User: The target is a STAS/SEC14 domain-containing protein from Sphingomonas.

Target sequence: MYTVVPDPIHPLVRIHLSGFFDSAEVAVFWREEQDVARDAFARHGLYDLLIETPGGGPQGQEVLDAFRRIVTESPVKARRIAIVSGSTLLRMQIRRVFVSDTFQVFATTAEAEAWLTSLVADAAATVA

Starting minibinder: QSYDTRRALRILDRVYDFLMDFYYNGAPRIKTSEAFRLLDEDDDEPFSRDTLRILIRIFEDVAEEVKNPEPVRRIIRALRRELAR

The two are predicted to dock like this:
């Protein structure tokens, strides 16, 4: 299950992801994200993306590779992407797949939100 | 990132498949002793105390996620013995 919710005021798109996804499901929710992101970008000139994964654990490698590919190739780009997972194993997975100053993984939403509002693009994200 | 943090992440990358085996299969396909040898593959330099502390913290978190944590706890005990020297 997923939701894609634009912030009514701030240049932020919030995504909640739960459960396991296959590559087709990744493509579906990302298309919806791009529609929401296009509107946010038109309204604000930029936007951040916050992805919360409540109760999630490690994903299949093909799913993570598909997500990296879709994010990389999509025409509407977030300024920063923060992914939140309470799973140390999923955070390790994500860190192996995504290497970027504008893409970070965090243990908590509070840490992610602090990073998104900081003036420093290169934050020291949670080690594990 | 500190030198110790970067080293800890490289070490974890070497044992990634071992850790994922615990999550997906409930037991590793390789023995814990083999996983420990993979951790120690960078033989030129002993682990600093800060590297050991970072690794222990990460493996403690992993032990809470897996179906059979005892092999992971064996790794933690070995790291703690090293830290105590």
């Amino acid at each position: 299950m997923y939701t894609v919710v634009p912030d009514p005021i701030h240049p932020l798109v919030r995504i909640h992801l739960s459960g396991f996804f296959d590559s087709a499901e990744v493509a579906v929710f990302w298309r919806e994200e791009q529609d929401v992101a296009r509107d946010a970008f038109a309204r604000h000139g930029l936007y951040d993306l916050l992805i919360e994964t409540p109760g999630g654990g490690p994903q299949g490698q093909e799913v993570l590779d598909a997500f990296r590919r879709i994010v990389t190739e999509s025409p509407v780009k977030a300024r920063r992407i923060a992914i939140v997972s309470g799973s140390t194993l999923l955070r390790m997975q994500i860190r192996r797949v995504f290497v970027s100053d504008t893409f970070q993984v965090f243990a908590t939403t509070a840490e992610a939100e602090a990073w998104l509002t900081s003036l420093v693009a290169d934050a020291a994200a949670t080690v594990a | 990132q500190s030198y110790d943090t970067r080293r800890a992440l490289r070490i974890l990358d070497r044992v990634y498949d071992f850790l994922m085996d615990f999550y997906y299969n409930g037991a590793p396909r390789i023995k814990t002793s083999e996983a420990f040898r993979l951790l120690d593959e960078d033989d030129d330099e002993p682990f600093s105390r800060d590297t050991l502390r970072i690794l222990i913290r990460i493996f403690e978190d992993v032990a809470e996620e897996v179906k059979n944590p005892e092999p992971v706890r064996r790794i933690i005990r070995a790291l703690r013995r090293e830290l105590a020297r």

Every structure and binding outcome here is predicted, not measured.

The first round makes the replacement E65D in the binder's third helix. What happens?

Model: E65D is predicted to weaken binding. The binder's E65 lies against the target's S87, T88 and L89, hydrogen bonding to S87 and to the backbone of the other two. With D65, the complex cannot be placed reliably. Aspartate keeps the charge but is one carbon shorter, so it may fail to reach those partners. The starting sequence remains the working design.

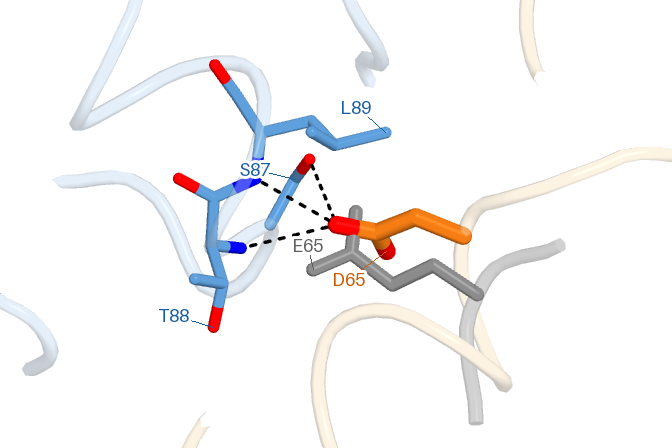
E65D beside the target's S87, T88 and L89, with the old side chain in gray, the new one in orange and target residues in blue. Throughout, dashed lines are the polar contacts of just the one model drawn; the description keeps to bonds found in a majority of the models.

User: What about Y24F, in the binder's first helix?

Model: The modelled interaction gets stronger. Y24 donates a hydrogen bond to the backbone of the target's Q59, whereas F24 has no hydroxyl and rests against P58 and Q59. Fitting a flat, nonpolar ring against this target loop seems to be worth more than the hydrogen bond. Y24F enters the working design.

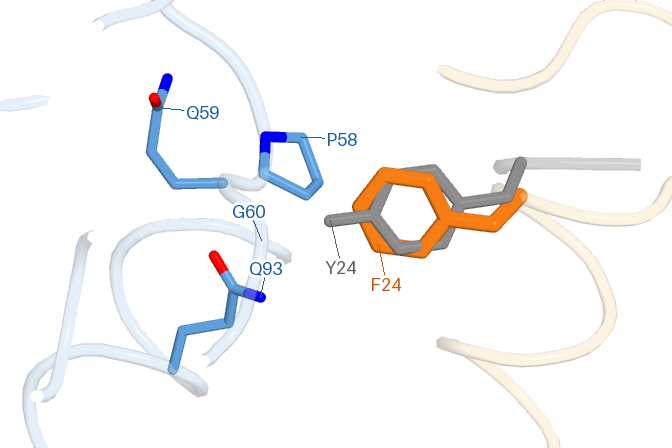
Y24F with the target's P58, Q59, G60 and Q93.

User: How does V62I do, back in the third helix?

Model: It scores above the working design. V62 touches only the target's L89, while I62 reaches both T88 and L89. The binder's neighboring D61 loses its hydrogen bond and packing with T88, but the extra nonpolar coverage from one added carbon apparently outweighs that loss. V62I is kept alongside Y24F.

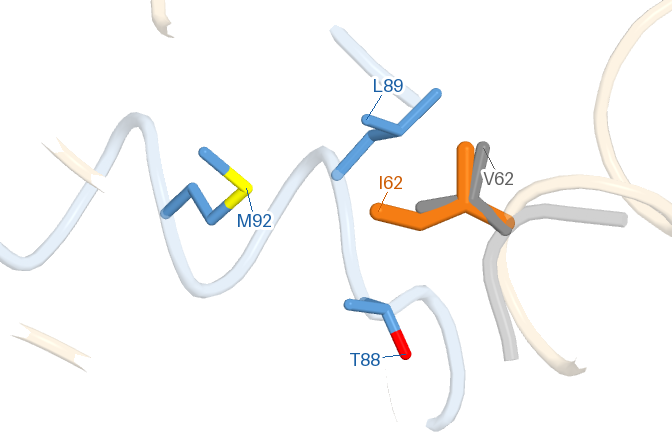
V62I with the target's T88, L89 and M92.

User: And R6W, near the start of the first helix?

Model: Predicted binding is about the same. Neither arginine nor tryptophan makes a lasting contact with the target from here, which probably explains why such a big change in chemistry matters so little. The working design keeps R6.

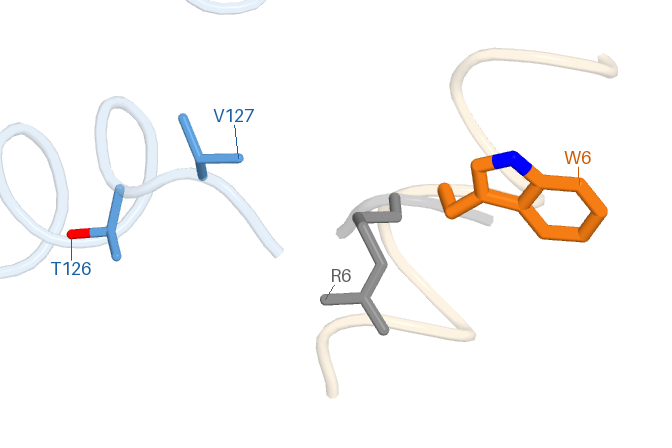
R6W with the target's T126 and V127.

User: What does L12F do, further along that helix?

Model: It is predicted to weaken binding greatly. L12 only grazes the target's M92, and F12 does pack against it. However, the binder's Y16 loses its contact with M92, and its L19 loses both L89 and M92. The bulkier ring may gain its own contact by holding the neighboring part of the helix away from the target. L12 stays.

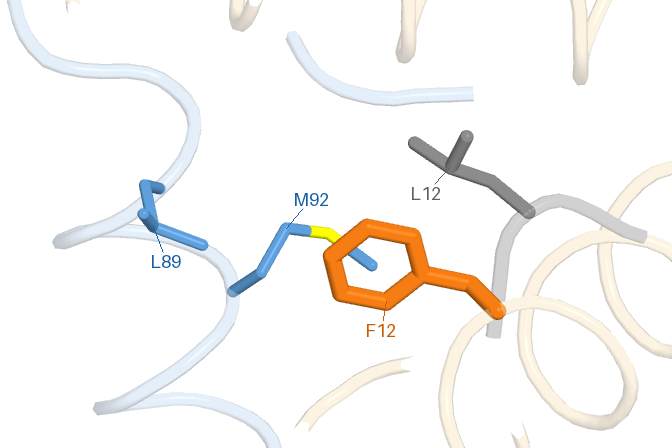
L12F with the target's L89 and M92.

User: One helical turn on is the binder's Y16. What comes of Y16R?

Model: The modelled interaction gets much weaker. Y16 spreads across M92, Q93 and R96 on a target helix, and with R16 the prediction settles on no dependable binding arrangement. Arginine gives up the broad aromatic ring and would bring a positive charge close to the target's R96, and either could contribute. Y16 is retained.

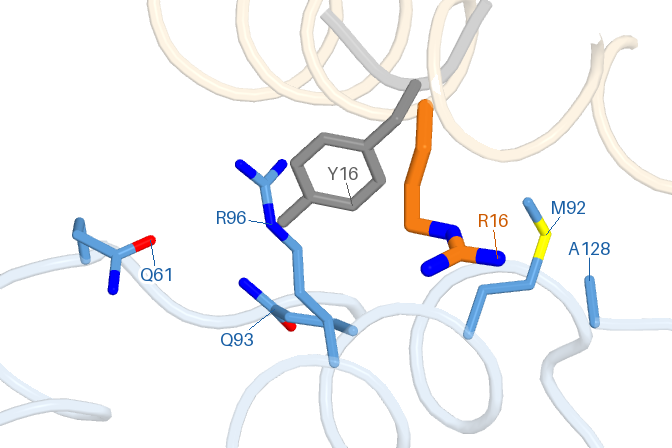
Y16R with the target's Q61, M92, Q93, R96 and A128.

User: How does Y23H fare, late in the first helix?

Model: It scores below the working design. Y23 sits against the target's P58 and L89, and H23 touches the same residues, so the contacts alone do not explain the drop. Histidine's smaller, more polar ring is plausibly a poorer match for these nonpolar partners. The working design keeps Y23.

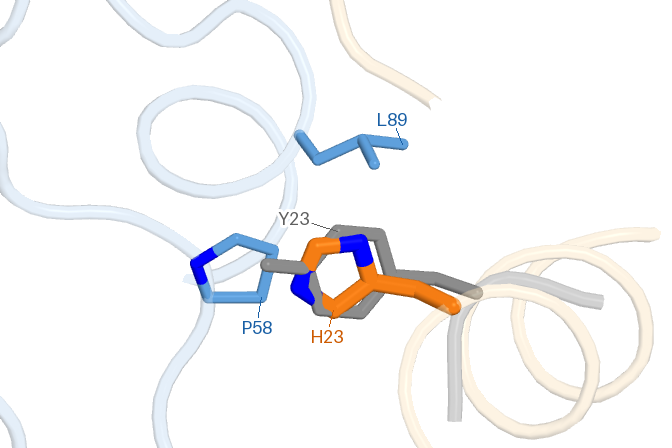
Y23H with the target's P58 and L89.

User: What if the binder's position 65 takes an aromatic residue, with E65Y?

Model: Predicted binding weakens sharply. In place of the hydrogen bonds and packing that E65 makes with the target's S87, T88 and L89, there is no trustworthy model of the bound state. Backbone NH groups at the start of a helix, as here, typically suit a carboxylate, and a bulky neutral ring is unlikely to serve them as well. E65 stays.

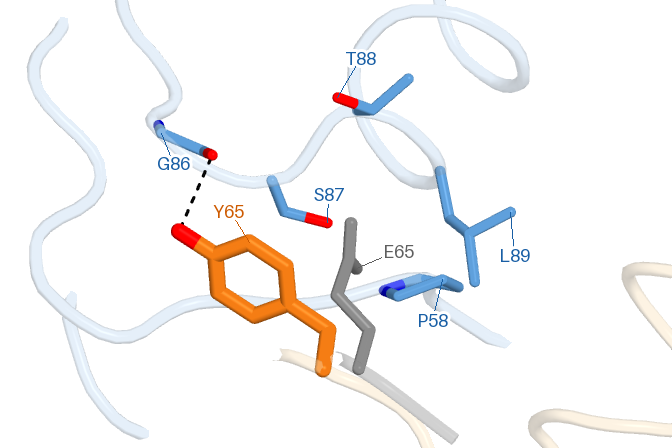
E65Y with the target's P58, G86, S87, T88 and L89.

User: The working design has F24. What does F24I do?

Model: This replacement scores far below the working design. F24 lies against the target's P58 and Q59, but with I24 the binder's placement becomes uncertain. Being hydrophobic is evidently not enough, and the shorter, branched isoleucine probably lacks the reach and flat face that tyrosine and phenylalanine share. F24 remains.

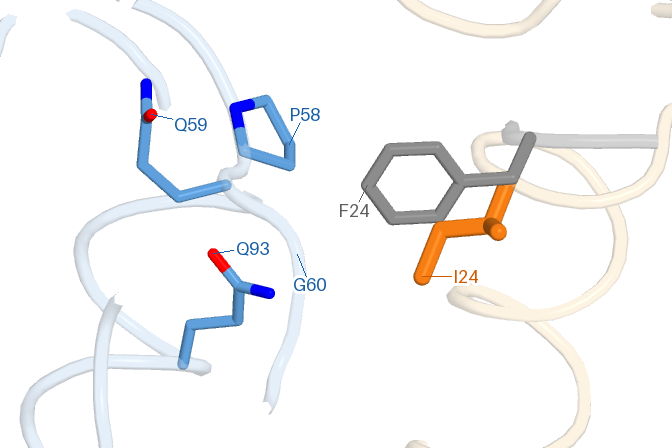
F24I with the target's P58, Q59, G60 and Q93.

User: What about L12Y in the first helix?

Model: L12Y is predicted to weaken binding by a wide margin. Leucine's light touch on the target's M92 gives way to a complex that cannot be modelled with confidence. Together with L12F, this suggests there is too little room for an aromatic ring, with or without a hydroxyl. L12 is kept.

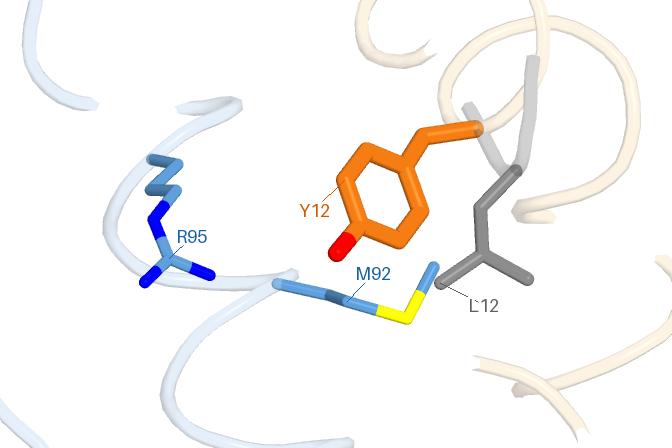
L12Y with the target's M92 and R95.

User: Next is F22L, also in the first helix. How does it compare?

Model: The modelled interaction gets much stronger. Neither F22 nor L22 holds a steady contact with the target, and the gain appears elsewhere, as the binder's D13 now packs against the target's R96. That hardly accounts for so large an effect. Leucine may change how the helix sits within the binder, and so how it meets the target, but this is conjecture. F22L joins Y24F and V62I in the working design.

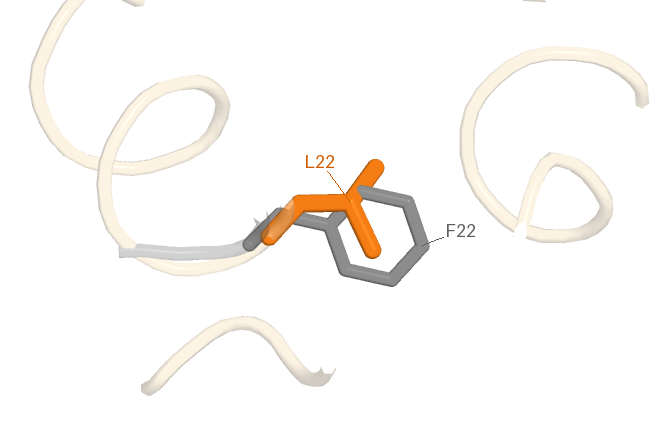
F22L, with no target residue near enough to be drawn.

User: On that background, what does E65M do?

Model: It is predicted to weaken binding. M65 still lies against the target's S87 and T88, but the L89 contact and the glutamate's hydrogen bonds are gone. Methionine offers similar length without the carboxylate, while aspartate offers the carboxylate without the length, so the site appears to need both. E65 stays in place.

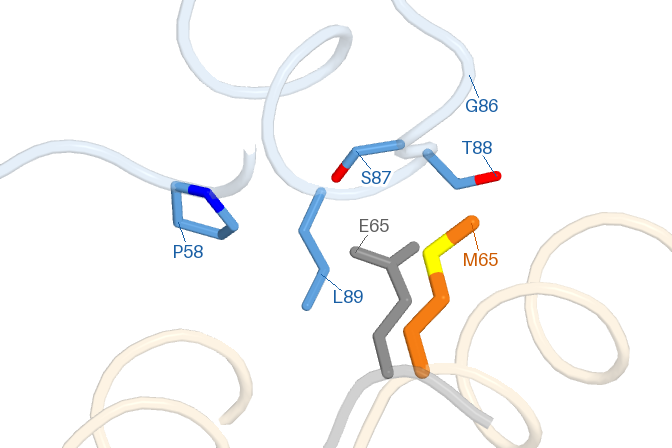
E65M with the target's P58, G86, S87, T88 and L89.

User: And E41A, in a loop of the binder?

Model: It scores level with the working design. Neither E41 nor A41 engages the target consistently, so this negative charge seems to matter little to the modelled interface. The replacement is not carried forward.

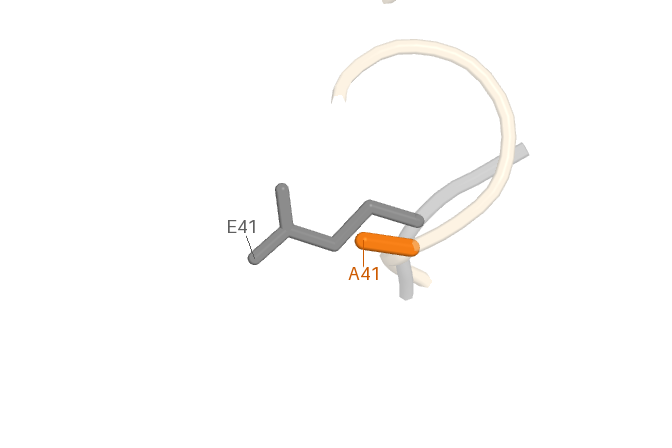
E41A, with no target residue within drawing range.

User: What happens with T5V, early in the first helix?

Model: The modelled interaction is essentially unchanged. T5 touches V127 at the target's C-terminal end, while the similarly shaped but nonpolar V5 makes no persistent contact. Losing that touch at no clear cost suggests it contributes little. The working design keeps T5.

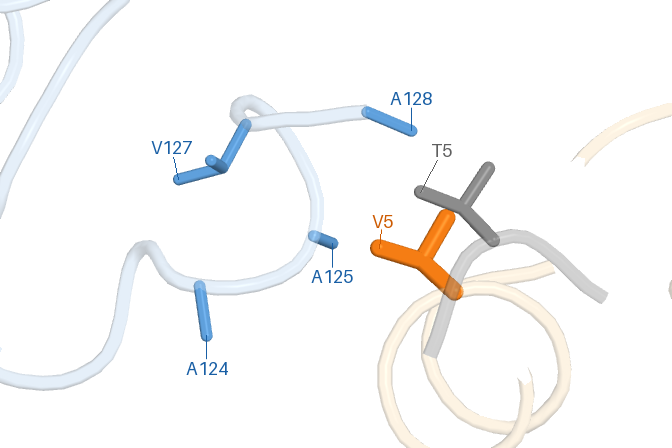
T5V with the target's A124, A125, V127 and A128.

User: How does a larger ring do at binder position 23, with Y23W?

Model: Predicted binding holds about steady. W23 lies against the target's P58 and L89, just as Y23 does. There seems to be room for the larger ring, but it finds no new partner. Y23 stays.

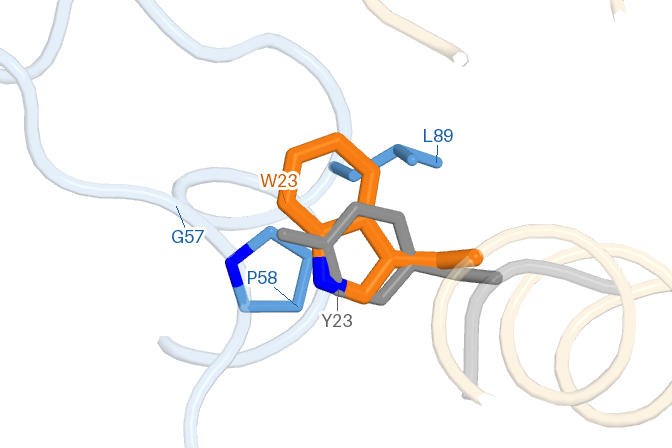
Y23W with the target's G57, P58 and L89.

User: And Y23I, with no ring at all?

Model: The modelled interaction gets weaker. I23 still reaches the target's P58 and L89, but the binder's M20 loses its contact with L89. A compact, branched side chain probably covers this patch less well than tyrosine or tryptophan, and may shift the packing nearby. Y23 is retained.

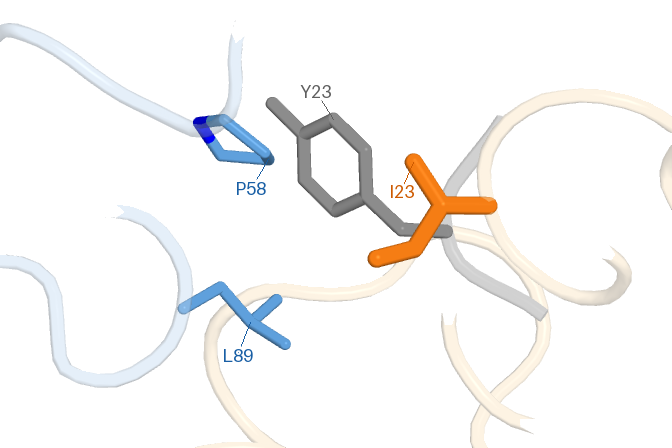
Y23I with the target's P58 and L89.

User: What does I58V do, in the binder's third helix?

Model: It makes no clear difference to predicted binding. Both I58 and the smaller V58 only brush the target's T88. Elsewhere, the binder's L12 loses its packing with the target's M92, and its D13 loses packing with R96. That this costs so little is a further reason to doubt that the D13 packing explains the gain from F22L. I58 stays.

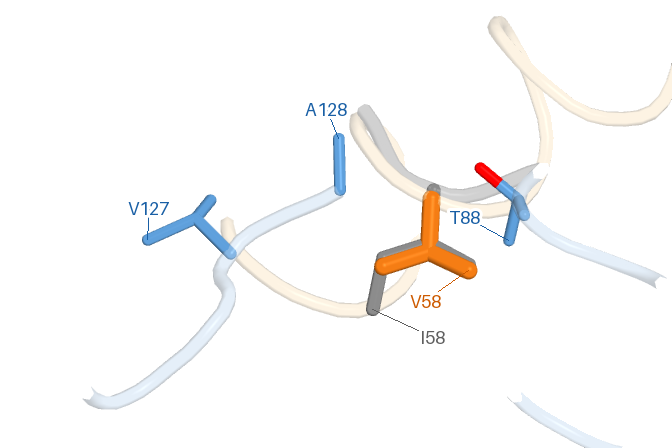
I58V with the target's T88, V127 and A128.

User: What about Y23F, which removes the hydroxyl?

Model: It scores about even with the working design. F23 keeps tyrosine's contacts with the target's P58 and L89, so the hydroxyl looks dispensable. Tyrosine, phenylalanine and tryptophan all perform alike here, pointing to a preference for a broad, largely nonpolar ring. The working design keeps Y23.

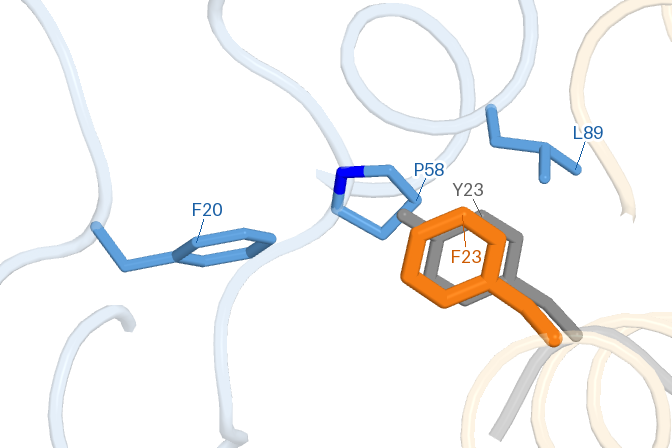
Y23F with the target's F20, P58 and L89.

User: Which design is best overall?

Model: The one carrying Y24F, V62I and F22L. It scores far above the starting design, and its interface is predicted with confidence.

Final sequence: QSYDTRRALRILDRVYDFLMDLYFNGAPRIKTSEAFRLLDEDDDEPFSRDTLRILIRIFEDIAEEVKNPEPVRRIIRALRRELAR

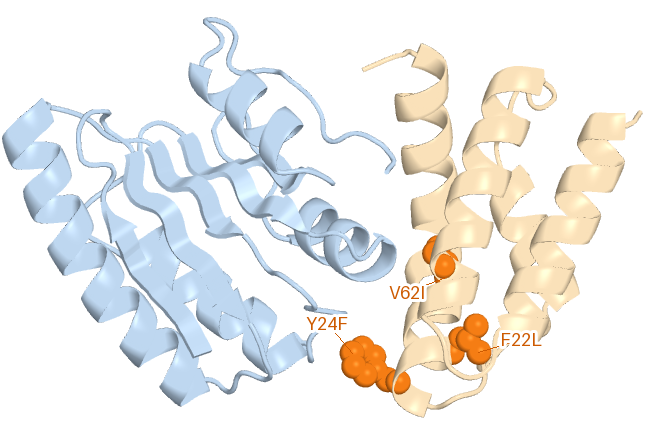
The whole final complex, with the target in pale blue, the binder in pale orange and side chains that differ from the start as orange spheres.

User: What does this target want from a binder?

Model: The predictions favor nonpolar coverage of the target's P58, L89 and M92, with well-placed polar groups at the edges. On the binder's first helix, Y16 spans the target's M92, Q93 and R96, with L19 covering L89 and M92, and M20 covering L89 and Q93. The binder's D13 adds a salt bridge to R96, though D13, L19 and M20 are not tested by replacement. Binder position 23 suits tyrosine, phenylalanine or tryptophan against the target's P58 and L89, and position 24 does best with phenylalanine against P58 and Q59.

On the third helix, the models prefer isoleucine to valine at 62, over the target's T88 and L89. At 65 they favor glutamate, which hydrogen bonds to the target's S87 and the backbone of T88 and L89. They also strongly prefer leucine to phenylalanine at binder position 22, so residues outside the contact surface deserve attention.

The predictions argue against phenylalanine or tyrosine at binder position 12, arginine at 16, histidine or isoleucine at 23, isoleucine at 24, and aspartate, methionine or tyrosine at 65. The replacements tried at 5, 6, 41 and 58 make little predicted difference. Above all, the models favor side chains whose size and shape fit the site, since an added contact can come at the expense of its neighbors.